Side-chain recognition between a nanobody and ribosome-binding factor A

The target is ribosome-binding factor A from Enterobacterales: MVDYLYRQLKIANELKRQISNILQQNISDPRINKFITVTDLLILKDLSFAKIFIMLPYKEEISNNLKETIHYLNNTTGYIRYILKKRILLHNIPKLIFYPDFSLERGRYISNIIKNILKKNM

The starting binder is a nanobody: DVQLVESGGGLVQAGGSLRLSCAASGFTFELDYMYWGRQAPGKGREWVSGISPTGSSTAYASSVKGRFTISRDNAKNTLYLQMNNLKPEDTALYYCAKLEVIDGDFEWYWGQGTQVTVSS

The predicted pose of the binder on its target:
């Protein structure tokens, strides 16, 4: 019981470290801000997929740059997983989904976006 | 099927307290950031607070900081907002929310809301 929780944490931490490195070192697209921060990586118990939470410097987040960055990263997961397979001794690399981290003062800017998009909640 | 159901609203006198709850289903609650928002009559929606999946990181709008506390119980799939020292300007319909990324786009899900009315 405790063993597989410990194993999940070790896997998540190693994936977080490697993905942070890949974003800085292996992606040379000028559209990608080199100051992307991976703030958290959470993995399902069956290791089928991982959620990666990122943030950009404050000024980049108040433009569409964060949404564009998330979109780009989520279309690049195949390449990221290819690199991970070479670096990490896992039977299967989990599927990757990138999410924005809105935990700080960015919430005010999200409120403005939400005002314009909330038809889905009806 | 993402579902978010808020409860705990009501009428309270200024200076009073309320605790809002948000029951979540249809997604893996413990893997998502969760948020509270509110909408006062005749005004746009305002972000109130957010909390990380484990609860280790929280954030608040300046208008509520020090008075409101967001928390979560991942075993019960429930998000909370403890509201203390309520003011008439806190009167609003309160919503919990989550973000989902679908085909590279942001999709926001909100509950139907719970009314909080603060009388002077």
């Amino acid at each position: 019981m405790v063993d597989y929780l410990y194993r999940q944490l070790k896997i998540a931490n190693e994936l977080k470290r490697q993905i942070s490195n890949i974003l800085q070192q292996n992606i040379s697209d000028p559209r990608i801000n080199k100051f992307i921060t991976v703030t958290d990586l959470l993995i399902l118990k069956d290791l089928s997929f991982a959620k990666i939470f990122i943030m950009l410097p404050y000024k980049e987040e108040i433009s569409n740059n964060l949404k564009e960055t998330i979109h780009y990263l989520n279309n690049t997961t195949g390449y990221i997983r290819y690199i991970l397979k070479k670096r990490i001794l896992l039977h299967n690399i989990p599927k990757l989904i990138f999410y924005p981290d809105f935990s700080l003062e960015r919430g005010r800017y999200i409120s403005n976006i939400i005002k314009n998009i909330l038809k889905k909640n009806m | 099927d993402v579902q978010l159901v808020e409860s705990g609203g009501g009428l309270v006198q200024a200076g009073g307290s309320l605790r809002l709850s948000c029951a979540a289903s249809g997604f893996t609650f413990e893997l998502d950031y969760m948020y509270w928002g509110r909408q006062a009559p005749g005004k746009g929606r305002e972000w109130v607070s957010g909390i990380s999946p484990t609860g280790s990181s929280t954030a608040y709008a300046s208008s509520v900081k020090g008075r409101f506390t967001i928390s979560r119980d991942n075993a019960k799939n429930t998000l909370y907002l403890q509201m203390n020292n309520l003011k008439p300007e806190d009167t609003a319909l309160y919503y919990c929310a989550k973000l989902e990324v679908i085909d590279g786009d942001f999709e926001w899900y909100w509950g139907q809301g719970t009314q909080v009315t603060v009388s002077s």

The site spans a sheet, adjoining loops and flanking helices. Target Leu42, Leu44, Lys51 and Phe53 face the binder's CDR1 loop, while target Lys67, Ile70, Tyr99, Pro100 and Phe102 meet CDR3. Residues are numbered sequentially along each chain, without an antibody scheme. All structures and binding effects described here are computed, and none has been measured. Each variant is built on the best design so far, called the template.

W108T replaces a CDR3 tryptophan that rests against target Phe102. Binding probably persists about unchanged, and the template is kept. The threonine touches target Ile117 instead, suggesting that a large ring is dispensable here.

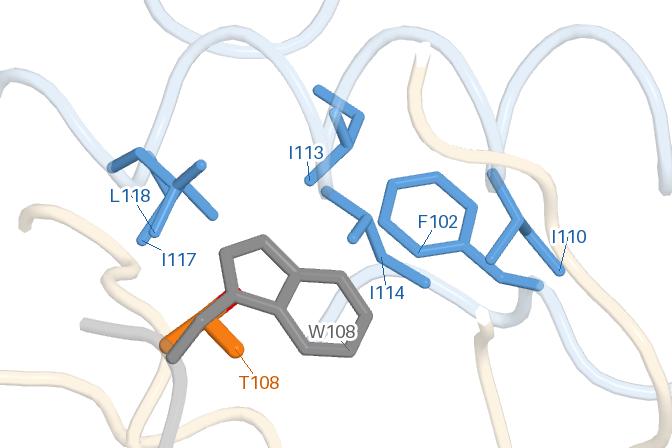
W108T is shown near target Phe102, Ile114 and Ile117, with the old side chain gray, the new one orange and target residues blue. Here and below, any dashes link polar atoms that lie close in one sampled model; a bond that most other predictions lack is treated as absent in the text.

L31W and D32Q together alter CDR1, where Leu31 contacts target Leu42, Leu44 and Lys51, and Asp32 forms a salt bridge with that lysine. Predicted recognition is poorer. The variant cannot be placed reliably on the target, and either the added bulk or the lost charge could be responsible.

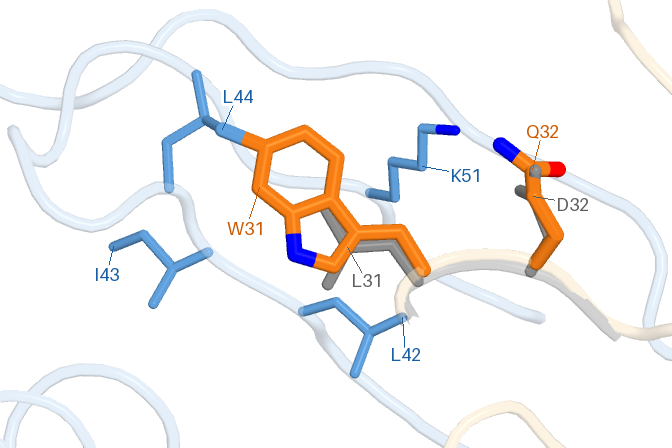
L31W and D32Q are shown with target Leu42, Leu44 and Lys51.

S57N changes a CDR2 serine that has no consistent target contact. Benchmarked against the template, this variant ranks about equally for predicted binding and is not adopted. The asparagine only grazes target Ser103, as might be expected at the rim of an interface.

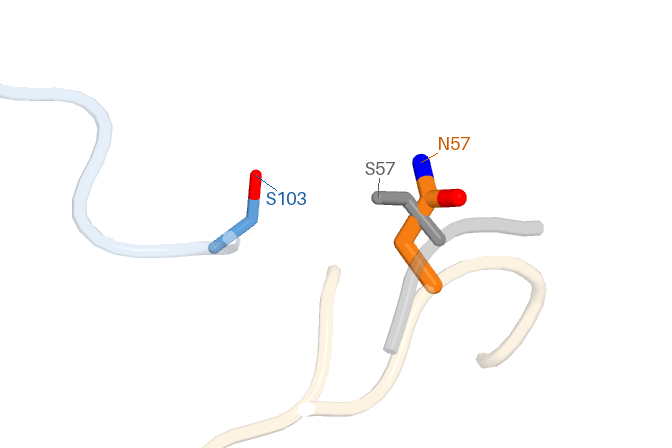
S57N is shown with target Ser103.

L31Q is paired with G104I, changing the leucine beside target Leu42, Leu44 and Lys51 and a CDR3 glycine whose backbone hydrogen-bonds to target His71. Introducing both lowers the predicted affinity. No dependable model of the complex emerges, and the two effects cannot be separated.

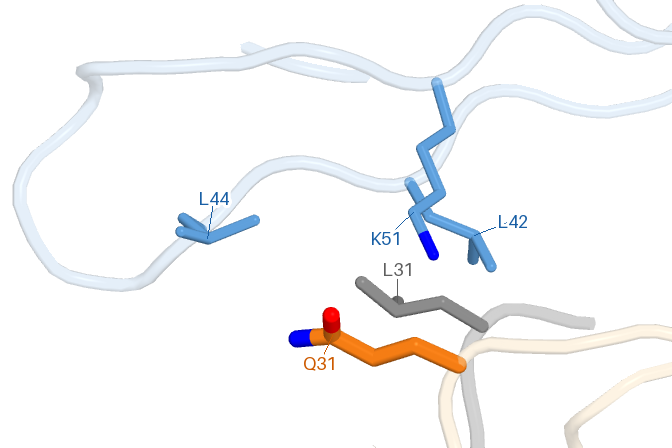
L31Q is shown with target Leu42, Leu44 and Lys51.

T28S and P53L replace binder residues that touch target Leu44 and Leu42, respectively. Binding probably deteriorates, and the binder's placement is uncertain. Serine may give up a useful methyl group, or leucine may crowd the target's sheet.

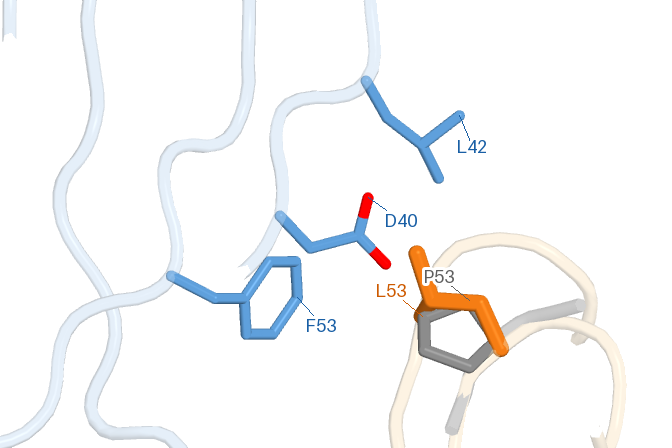
P53L is shown with target Asp40, Leu42 and Phe53.

A59H and F106E change a CDR2 alanine lying against target Leu104 and a CDR3 phenylalanine lodged among target Lys67, Ile70 and Pro100. Modelled recognition is poorer, with no well-defined arrangement of the partners. Burying a carboxylate in place of a nonpolar ring is plausibly costly, although the histidine may also contribute.

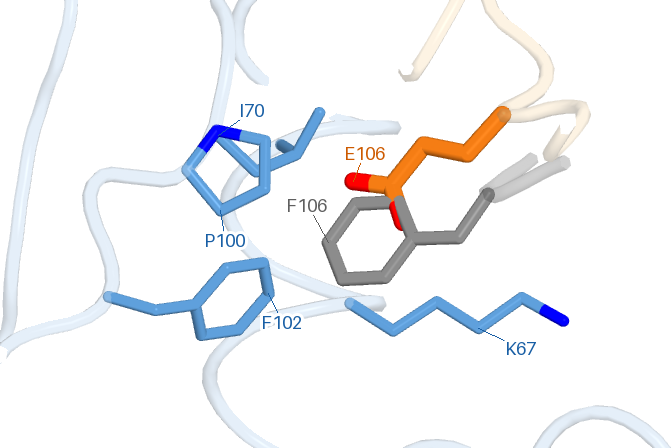
F106E is shown with target Lys67, Ile70, Pro100 and Phe102.

G104P and W108F replace the glycine bonded to target His71 and the tryptophan beside target Phe102. The variant ranks about level with the template for computed binding, so the starting design stays in place. Proline, which lacks a backbone NH, touches target His71 without the hydrogen bond, and phenylalanine meets target Ile114 and Ile117. The new contacts may offset those lost.

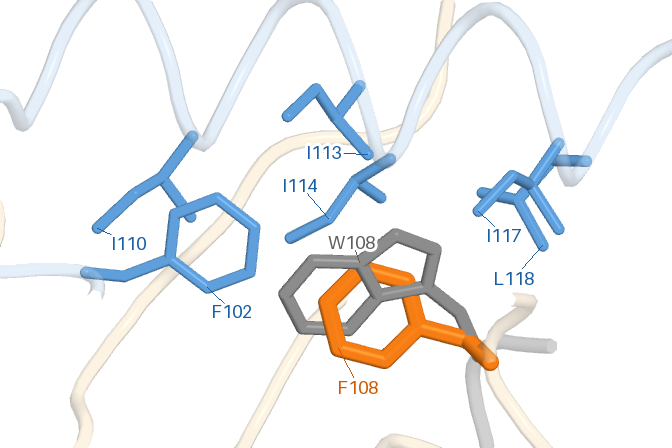
W108F is shown with target Phe102, Ile114 and Ile117.

L31D and S52N change the leucine contacting target Leu42, Leu44 and Lys51 and a CDR2 serine with no regular partner. Introducing them greatly raises the predicted affinity, and this variant becomes the template. The binder shifts on the target. Its Asp31 still touches target Leu44 and makes a backbone hydrogen bond to target Lys51, while its Asn52 finds no lasting contact.

Elsewhere, binder Tyr33 moves its hydrogen bond from target Asp101 to Asp40, binder Gly104 bonds to target Asn74, and binder Val101 reaches target Ile97. The bond from binder Glu100 to target Tyr99 is lost. A small acidic residue may suit the surroundings of target Lys51 better than leucine, tryptophan or glutamine, but neither mutation is tested alone, so the gain belongs to the pair.

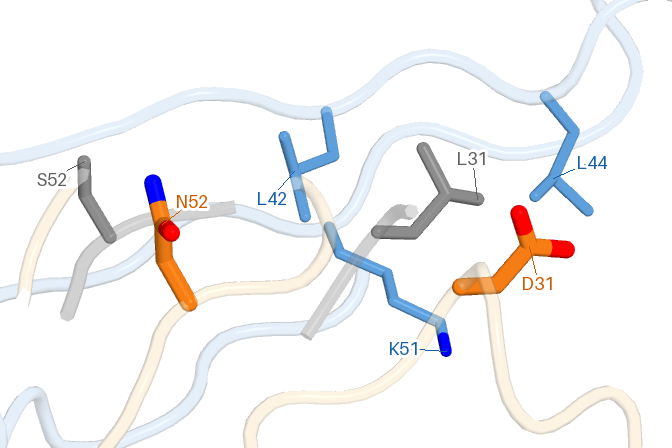
L31D and S52N are shown with target Leu42, Leu44 and Lys51.

D32Y replaces the aspartate that pairs with target Lys51. Binding probably deteriorates sharply, and no trustworthy bound geometry is found. Tyrosine, like the earlier glutamine, cannot form the salt bridge, which suggests that the negative charge matters.

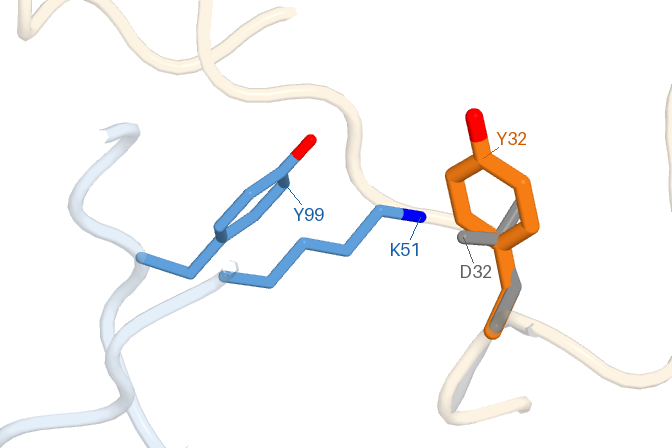
D32Y is shown with target Lys51 and Tyr99, the variant laid onto the earlier design's pose.

Y33R changes a CDR1 tyrosine that hydrogen-bonds to target Asp40 and touches target Leu42, Phe53 and Ser103. Predicted recognition is intact, at about the same level, and the tyrosine is kept. Arginine forms salt bridges with target Asp40 and Asp101 and still meets target Phe53. The cost of stripping water from these charges, together with lost packing, may cancel their benefit.

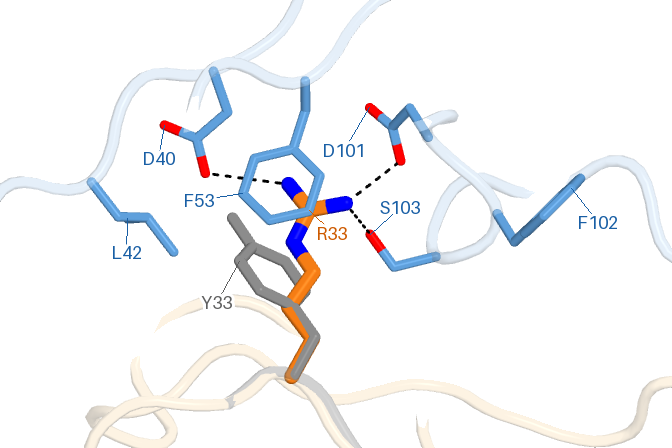
Y33R is shown with target Asp40, Phe53 and Asp101, the old binder laid onto the new pose.

F106M replaces a ring that now contacts target Leu66, Lys67, Ile70, Pro100 and Phe102. Against the template, the variant ranks far lower for predicted binding. Methionine retains only Lys67 and Pro100 of that group, and backbone hydrogen bonds to target Lys67 and Asn74 disappear. A flexible chain seems to fill this hollow less well than a rigid ring.

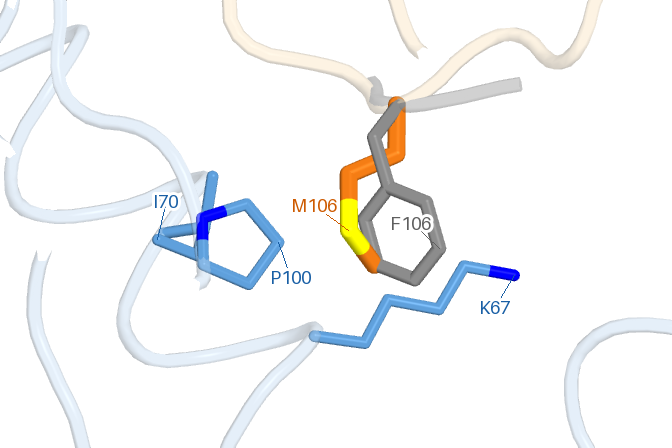
F106M is shown with target Lys67, Ile70 and Pro100, the old binder laid onto the new pose.

L99I alters a CDR3 leucine that sits against target Pro100 and Phe102. Introducing it raises the computed affinity, and the mutation joins the template. Isoleucine keeps both contacts and adds target Tyr99. Since the two side chains are isomers, branching closer to the backbone probably gives a better fit.

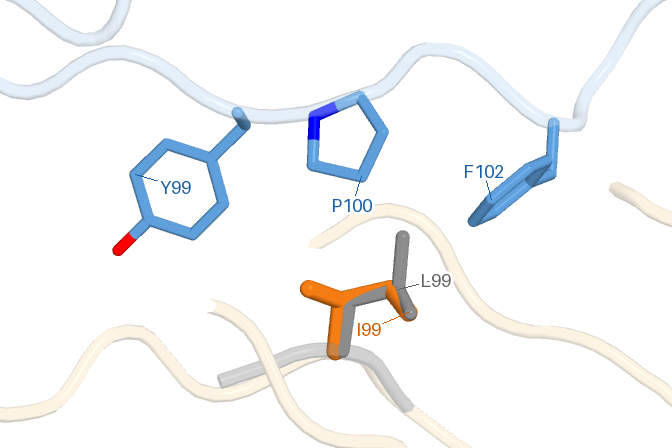
L99I is shown with target Tyr99, Pro100 and Phe102, the old binder laid onto the new pose.

Y35I replaces a CDR1 tyrosine that both leans on target Phe102 and hydrogen-bonds to its backbone. Binding probably weakens. Isoleucine merely brushes target Ile114, apparently lacking both the reach and the hydroxyl group needed here.

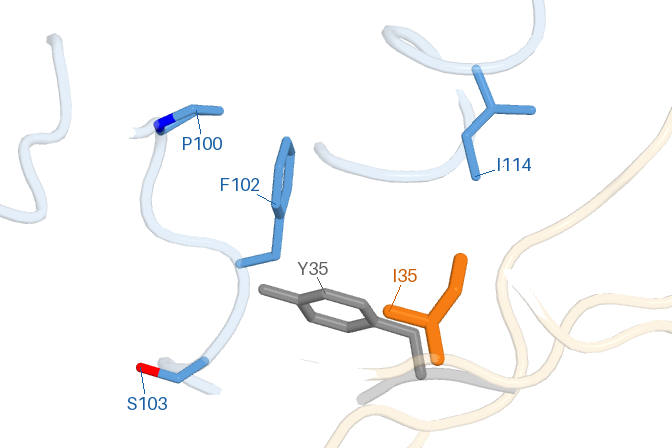
Y35I is shown with target Phe102, Ser103 and Ile114.

F106M is now made in the template carrying L99I, where the ring touches target Ile117 as well as its previous partners. Predicted recognition is poorer. Methionine holds target Lys67, Ile70, Pro100 and Phe102 but loses target Leu66, Ile117 and the backbone bond to Lys67. This fuller packing may explain why the penalty is smaller than before.

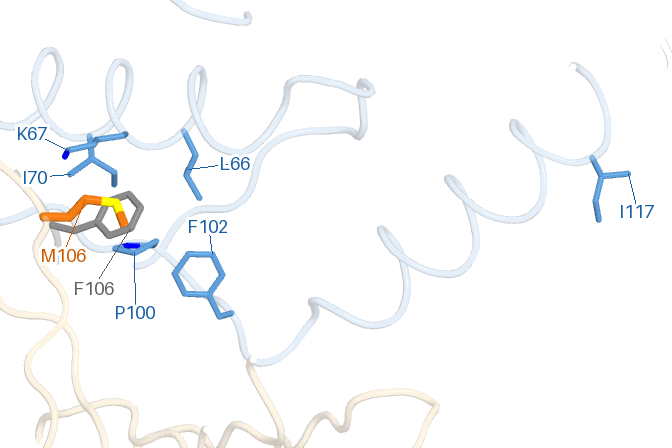
F106M is shown with target Leu66, Lys67, Ile70, Pro100, Phe102 and Ile117.

P53A changes the CDR2 proline resting on target Leu42. The variant ranks higher than the template for predicted binding and replaces it. Alanine scarcely reaches that leucine, while binder Tyr35 gains contact with target Ser103, and binder Ala59 with target Glu105. The local contact does not explain the gain. A smaller, less constrained residue may let the binder settle, which would also fit the poorer result of the pair containing P53L.

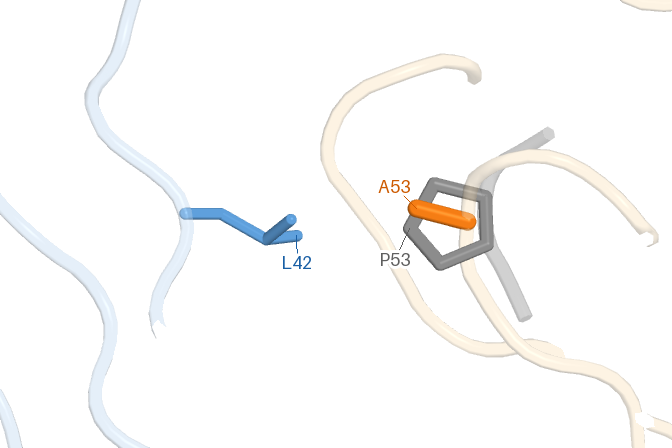
P53A is shown with target Leu42.

The best design overall carries L31D, S52N, P53A and L99I. It ranks far above the start for predicted binding, and its interface is modelled with confidence.

Its sequence is: DVQLVESGGGLVQAGGSLRLSCAASGFTFEDDYMYWGRQAPGKGREWVSGINATGSSTAYASSVKGRFTISRDNAKNTLYLQMNNLKPEDTALYYCAKIEVIDGDFEWYWGQGTQVTVSS

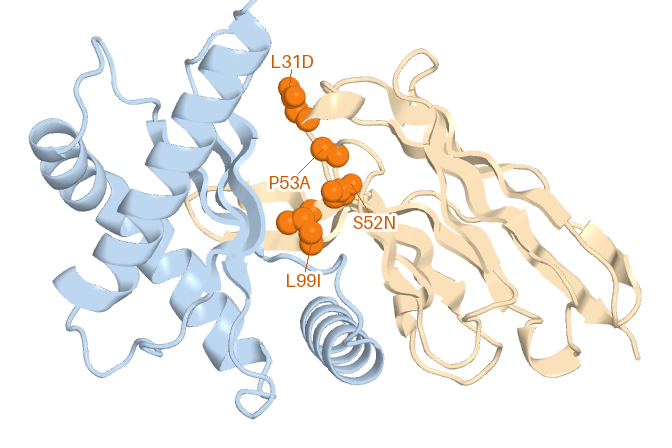
The final complex is shown with the target pale blue, the binder pale orange and side chains that differ from the start as orange spheres.

For this target, the predictions favor close nonpolar packing around its Pro100 and Phe102. The binder supplies this with phenylalanine at 106, isoleucine at 99 and a tyrosine at 35 that also bonds to the target backbone. Beside target Lys51 they favor an acidic CDR1, with Asp32 making the salt bridge and Asp31 supported only in combination with Asn52. Binder position 33 accepts tyrosine or arginine, both able to engage target Asp40 and Phe53, and position 53 does best with a small alanine. Binder positions 57 and 108 appear tolerant. The predictions argue against removing the charge at 32, shortening the tyrosine at 35 or exchanging the ring at 106 for a flexible or charged chain. Less certainly, since the evidence comes from paired mutations, they also disfavor added bulk at 31 and 53.